Biochemist: The target is a ChsH2 C-terminal OB-fold domain-containing protein from Pseudomonadota, and the minibinder has 65 residues.

Target sequence: MTETPETSGGPEATFQAYLAEGRFMLQRSRSSGTFVFYPRRLAPGSGADDLEWVEASGRGTVYSTTVVRQRPDKGGDYNVALIDLEEGPRMMSRVTGLAPDQVRIGMAVEAEIGAIDGKTAILFRPA

Starting binder: EDEEEVDEFVEMAERAVEEAEDEDAILEFDMPLASGRRVTLRIPIANATSPRLRSFFRQAIRSNQ

What is the site like?

Structural biologist: It spans the target strand from Y63 to R69, the following loop and neighboring strands, and the binder covers it mainly with its first helix, a loop and a strand. All structures and binding effects here come from computation rather than measurement. Each variant is compared with the template, the best design so far.

Biochemist: What do A20->N and F29->Y do together?

Structural biologist: The variant ranks far lower. In the template, the backbone of loop residue A20 hydrogen-bonds to target Y78, and strand residue F29 rests against target T66. Both replacements are larger and more polar, but no reliable pose emerges to show which matters.

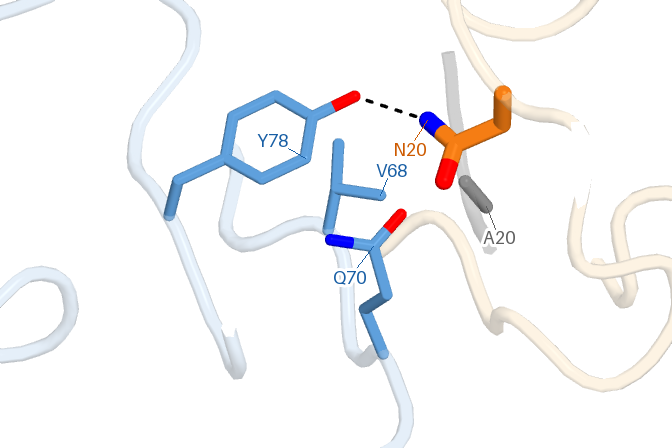
A20->N near target V68, Q70 and Y78, with the old side chain gray, the new one orange and target residues blue. Dashes in these pictures mark polar contacts in a single prediction; the description keeps to bonds found in a majority of the models.

Biochemist: And A20->L alone?

Structural biologist: Computed binding goes down, again with an uncertain pose. Leucine keeps the backbone groups available to target Y78, so its bulk may be the problem.

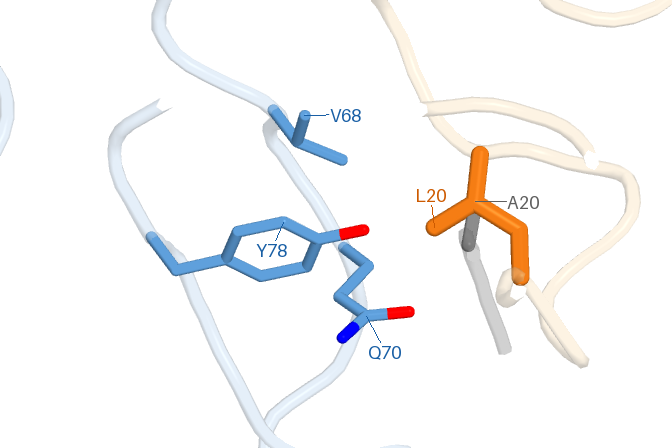
A20->L with target V68, Q70 and Y78.

Biochemist: What about R15->A, A25->Y and R38->K?

Structural biologist: They rank much lower. Helix residue R15 lay against target M92, R38 on the second strand met target I105, and loop residue A25 grazed target V68, R69 and Q70. Lost packing or a crowded tyrosine could be responsible, but the pose is too doubtful to say.

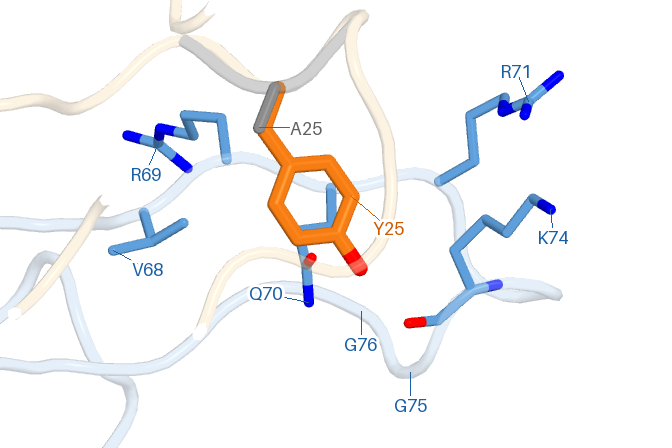
A25->Y, laid onto the earlier design's pose, with target V68, R69, Q70, R71, K74, G75 and G76.

Biochemist: How do E8->Q, D22->E and I26->M fare?

Structural biologist: The variant ranks lower, with no dependable pose. Glutamine removes the charge that paired helix residue E8 with target R90. D22 made hydrogen bonds and a salt bridge in the target's Q70–R71 loop, where a longer acid may fit poorly, and I26 paired its backbone with target R69. These effects cannot be separated.

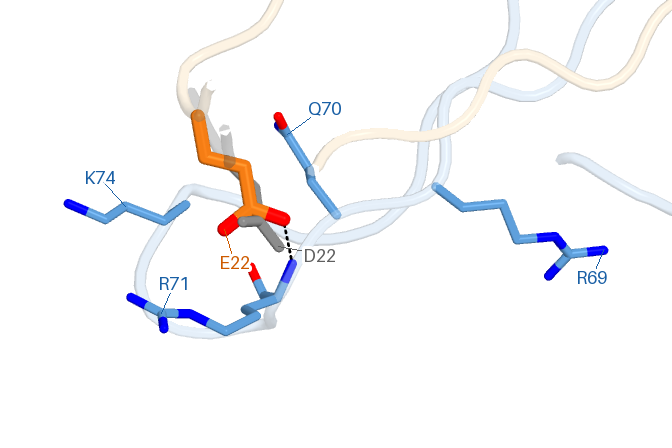
D22->E with target R69, Q70, R71 and K74.

Biochemist: What does E19->D do in the helix?

Structural biologist: Computed binding holds about steady. The shorter acid keeps the salt bridge to target R94, though it now lies near the like charge of target D117. The template stays.

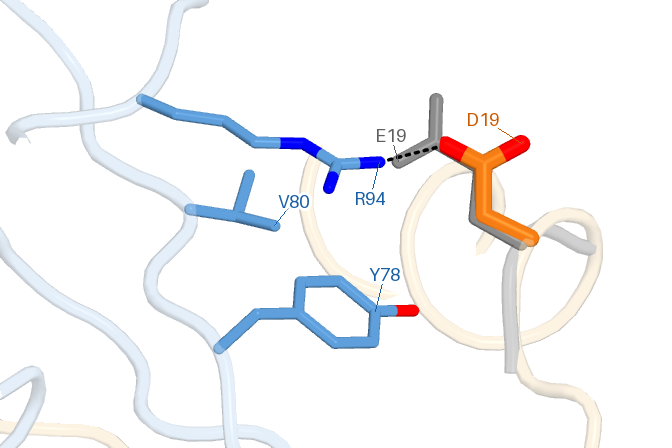
E19->D with target Y78, V80 and R94.

Biochemist: And M31->I, in the first strand?

Structural biologist: It ranks higher and becomes the template. Either side chain only brushes target S64 and I105, although neighboring binder P32 gains contact with I105. Beta-branched residues suit strands, so isoleucine may steady this one.

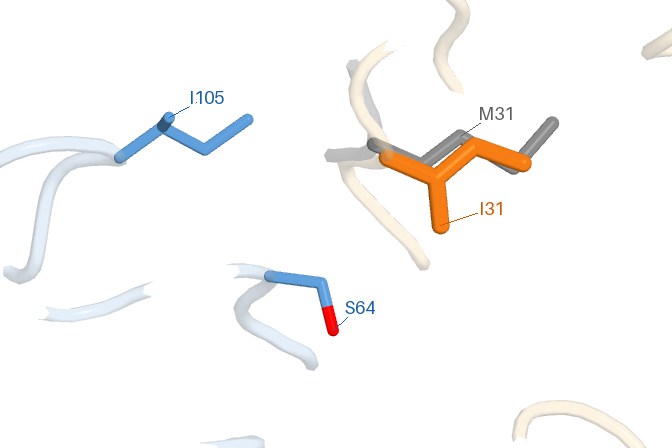
M31->I with target S64 and I105.

Biochemist: What happens with A16->W and A20->G?

Structural biologist: Computed binding goes down sharply, and the pose becomes unreliable. Helix residue A16 lightly touched target V68 and Y78, while A20 bonded to Y78 through its backbone. Tryptophan may crowd the interface, or glycine may loosen the loop.

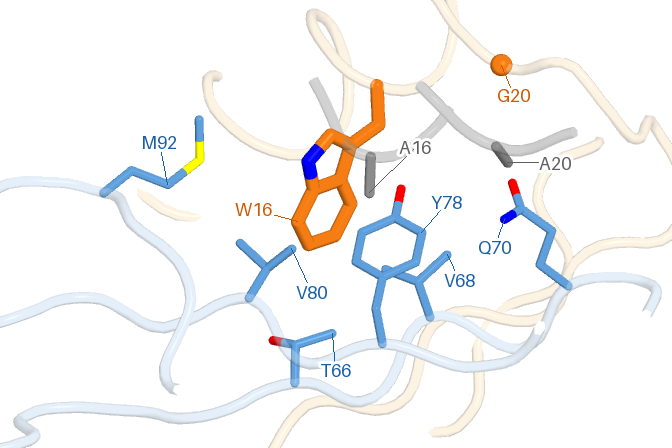
A16->W and A20->G with target T66, V68, Q70, Y78, V80 and M92.

Biochemist: How about E28->A?

Structural biologist: That ranks lower. The strand keeps its backbone pairing with target V67, and binder D30 gains a backbone hydrogen bond to target S64. But alanine gives up both the packing and the salt bridge with target R69, which probably explains the drop.

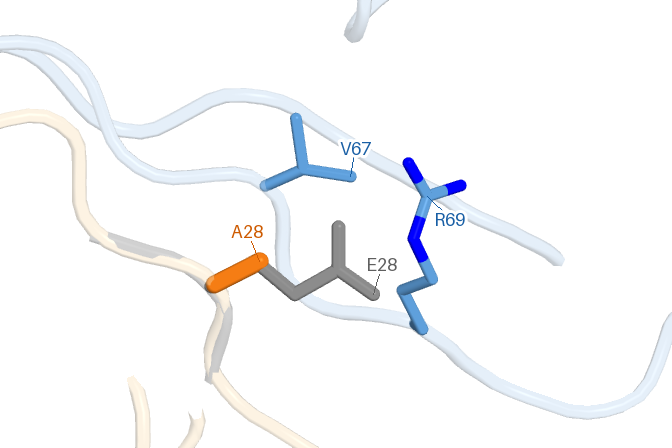
E28->A with target V67 and R69.

Biochemist: And A25->S in the loop?

Structural biologist: Computed binding goes down. Serine adds a hydrogen bond to target Q70 where alanine made only slight contact, so the contacts don't explain the result. Possibly the bond does not repay removing water from the hydroxyl.

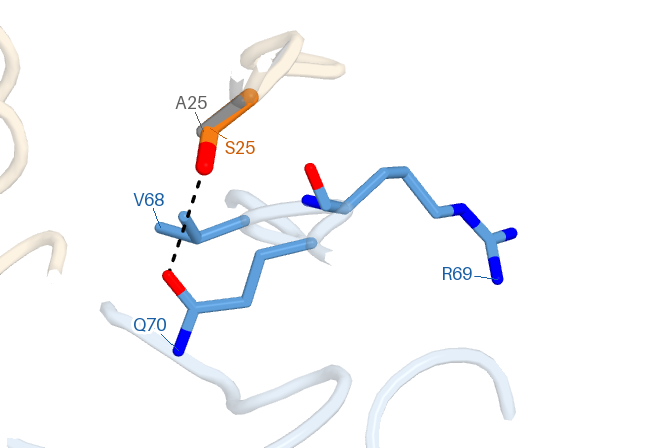
A25->S with target V68, R69 and Q70.

Biochemist: What of F9->H with E21->K?

Structural biologist: The pair ranks higher, and both carry forward. Helix residue F9 lay against target Y63 and L82; histidine keeps L82 and hydrogen-bonds to target S64. In the loop, lysine turns a like-charge encounter with target D117 into a salt bridge, keeping the contacts with target Q70 and K74. Either mutation could account for the gain.

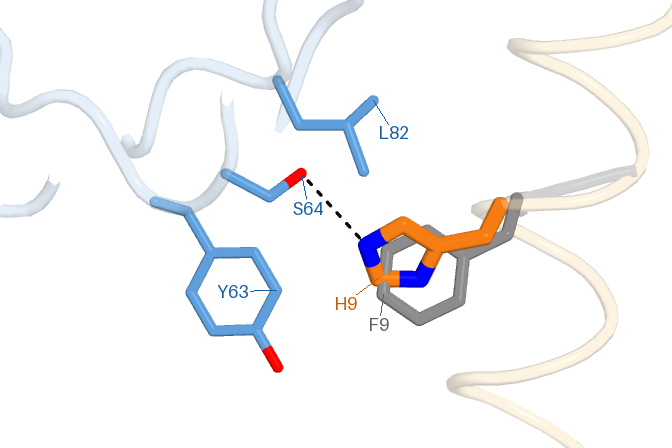
F9->H with target Y63, S64 and L82.

Biochemist: What follows from H9->F, K21->Q and I31->R?

Structural biologist: Computed binding goes up, making this the template. R31 hydrogen-bonds to target Y63 and leans on target S64, which isoleucine hardly reached. F9 has no persistent contact, and Q21 keeps only the backbone bond to target Q70, losing target K74 and D117. Elsewhere, binder E8 gains target L82, while binder E5 loses its bond to Y63. Arginine is a plausible contributor, but this variant does not isolate it.

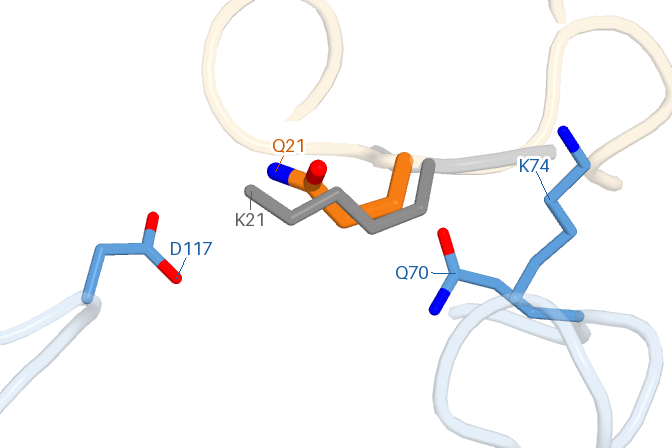
K21->Q with target Q70, K74 and D117.

Biochemist: How does E18->R with Q21->K and P32->K compare?

Structural biologist: It ranks far lower. Helix position 18 has no lasting contact either way, and K21 regains target K74 and D117. Strand position 32 trades target Y63 for I105, and binder F29 loses target T66. The strand may be seated less well, despite added contacts from the helix and loop.

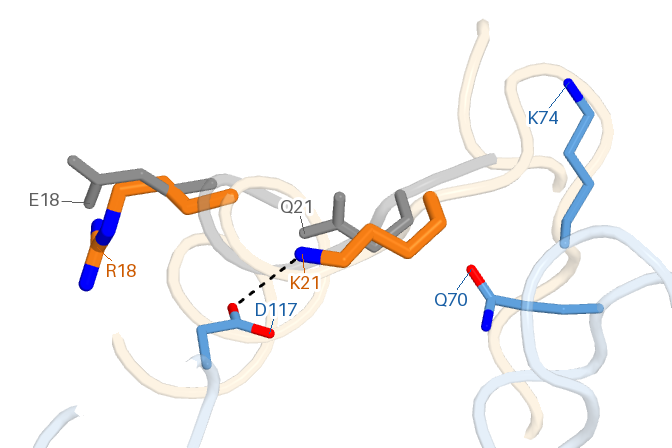
Q21->K and E18->R with target Q70, K74 and D117.

Biochemist: What does R31->I do by itself?

Structural biologist: Computed binding goes down a long way. The hydrogen bond to target Y63 and the contact with S64 disappear, leaving a glancing touch on target I105. Binder E5 and F9 return to Y63, apparently without compensating. Isoleucine outranked methionine earlier, but arginine is strongly preferred in this template.

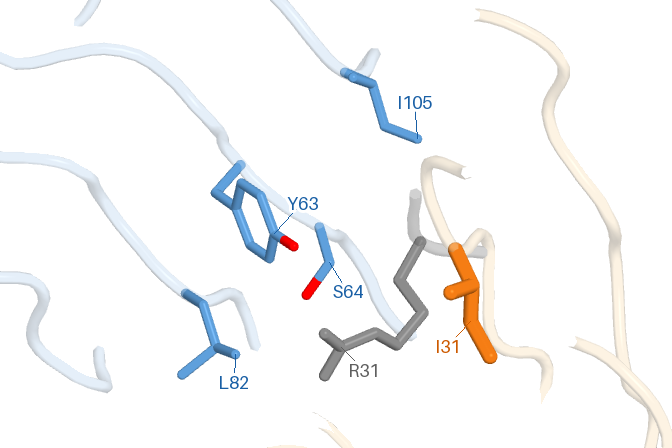
R31->I with target Y63, S64, L82 and I105.

Biochemist: And P51->S, in the second helix?

Structural biologist: The ranking is essentially unchanged, so the template stays. Neither residue has a steady target contact. Binder E23 loses a salt bridge to target R71, at little apparent cost.

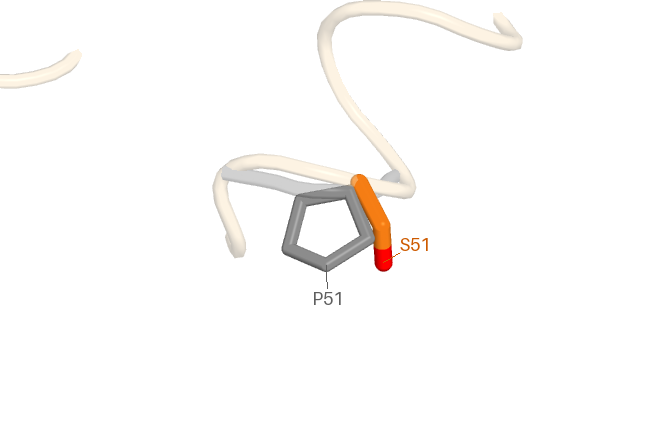
P51->S, with no target residue close enough to draw.

Biochemist: What about E11->R with Q21->K and P32->K?

Structural biologist: This ranks lower. Helix position 11 makes no stable contact before or after, and K21 again pairs with target D117. Position 32 again swaps target Y63 for I105, while binder F29 loses target T66 and binder R38 loses I105. Since K21 also appeared in an improved variant, suspicion falls on replacing proline, though that is never tested alone.

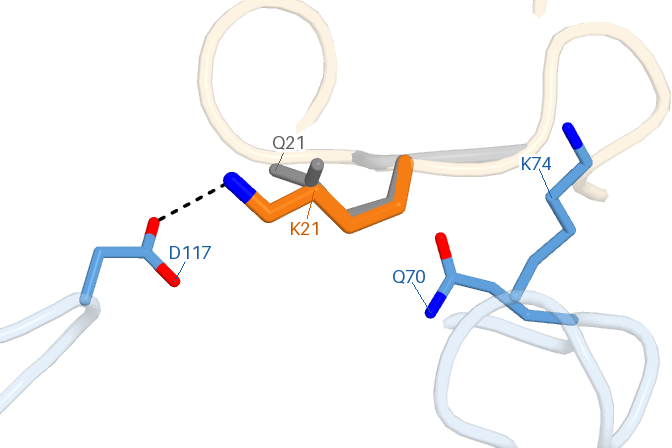
Q21->K with target Q70, K74 and D117.

Biochemist: How do M12->A, I26->E and P32->T turn out?

Structural biologist: Computed binding goes down steeply, leaving no trustworthy pose. Helix residue M12 covered target V80, L82 and M92, a hydrophobic patch that alanine is probably too short to fill. I26 paired with the target's R69 backbone and P32 met target Y63, so any of the mutations could contribute.

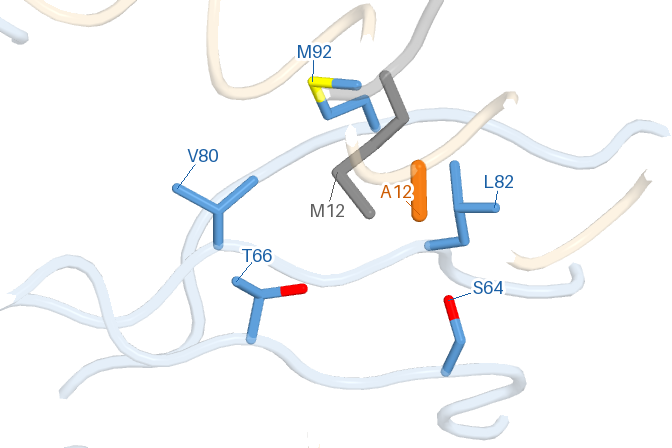
M12->A with target S64, T66, V80, L82 and M92.

Biochemist: And R31->W?

Structural biologist: It ranks much lower. Tryptophan still touches target S64 but lacks the hydrogen bond to target Y63; binder E8 also loses target L82, and binder R38 loses target I105. Together with the isoleucine result, this suggests that arginine's long, flexible, polar reach matters more than bulk.

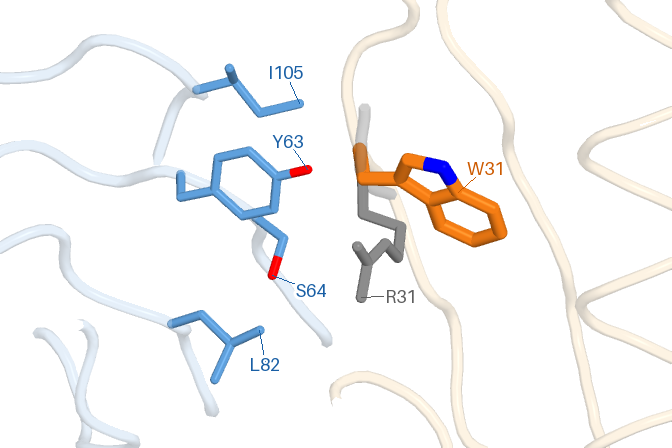
R31->W with target Y63, S64, L82 and I105.

Biochemist: Which design is best overall?

Structural biologist: The one made by H9->F, K21->Q and I31->R. It ranks far higher than the start and has a confidently predicted interface, yet its net mutations are just E21->Q and M31->R.

Final binder: EDEEEVDEFVEMAERAVEEAQDEDAILEFDRPLASGRRVTLRIPIANATSPRLRSFFRQAIRSNQ

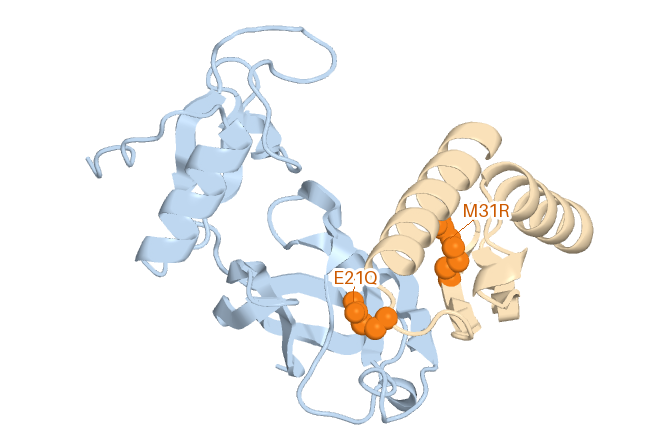
The whole final complex, with the target pale blue, the binder pale orange and side chains that differ from the start as orange spheres.

Biochemist: So what does this target want from a binder?

Structural biologist: The predictions favor a strand whose residues 26, 28 and 30 pair with the backbone of target R69, V67 and T65. Single mutations give the clearest side-chain preferences: arginine at 31 reaching target Y63, glutamate at 28 for target R69, and alanine at 20 and 25. At 19, either acid serves for target R94.

Less directly, they support hydrophobic M12 over target V80, L82 and M92, acidic E8 and D22 facing target R90 and R71, and F29 and P32 against target T66 and Y63. They argue against isoleucine or tryptophan in place of R31, against enlarging the small loop residues and, more tentatively, against replacing P32. An extra hydrogen bond or salt bridge does not by itself ensure better predicted binding.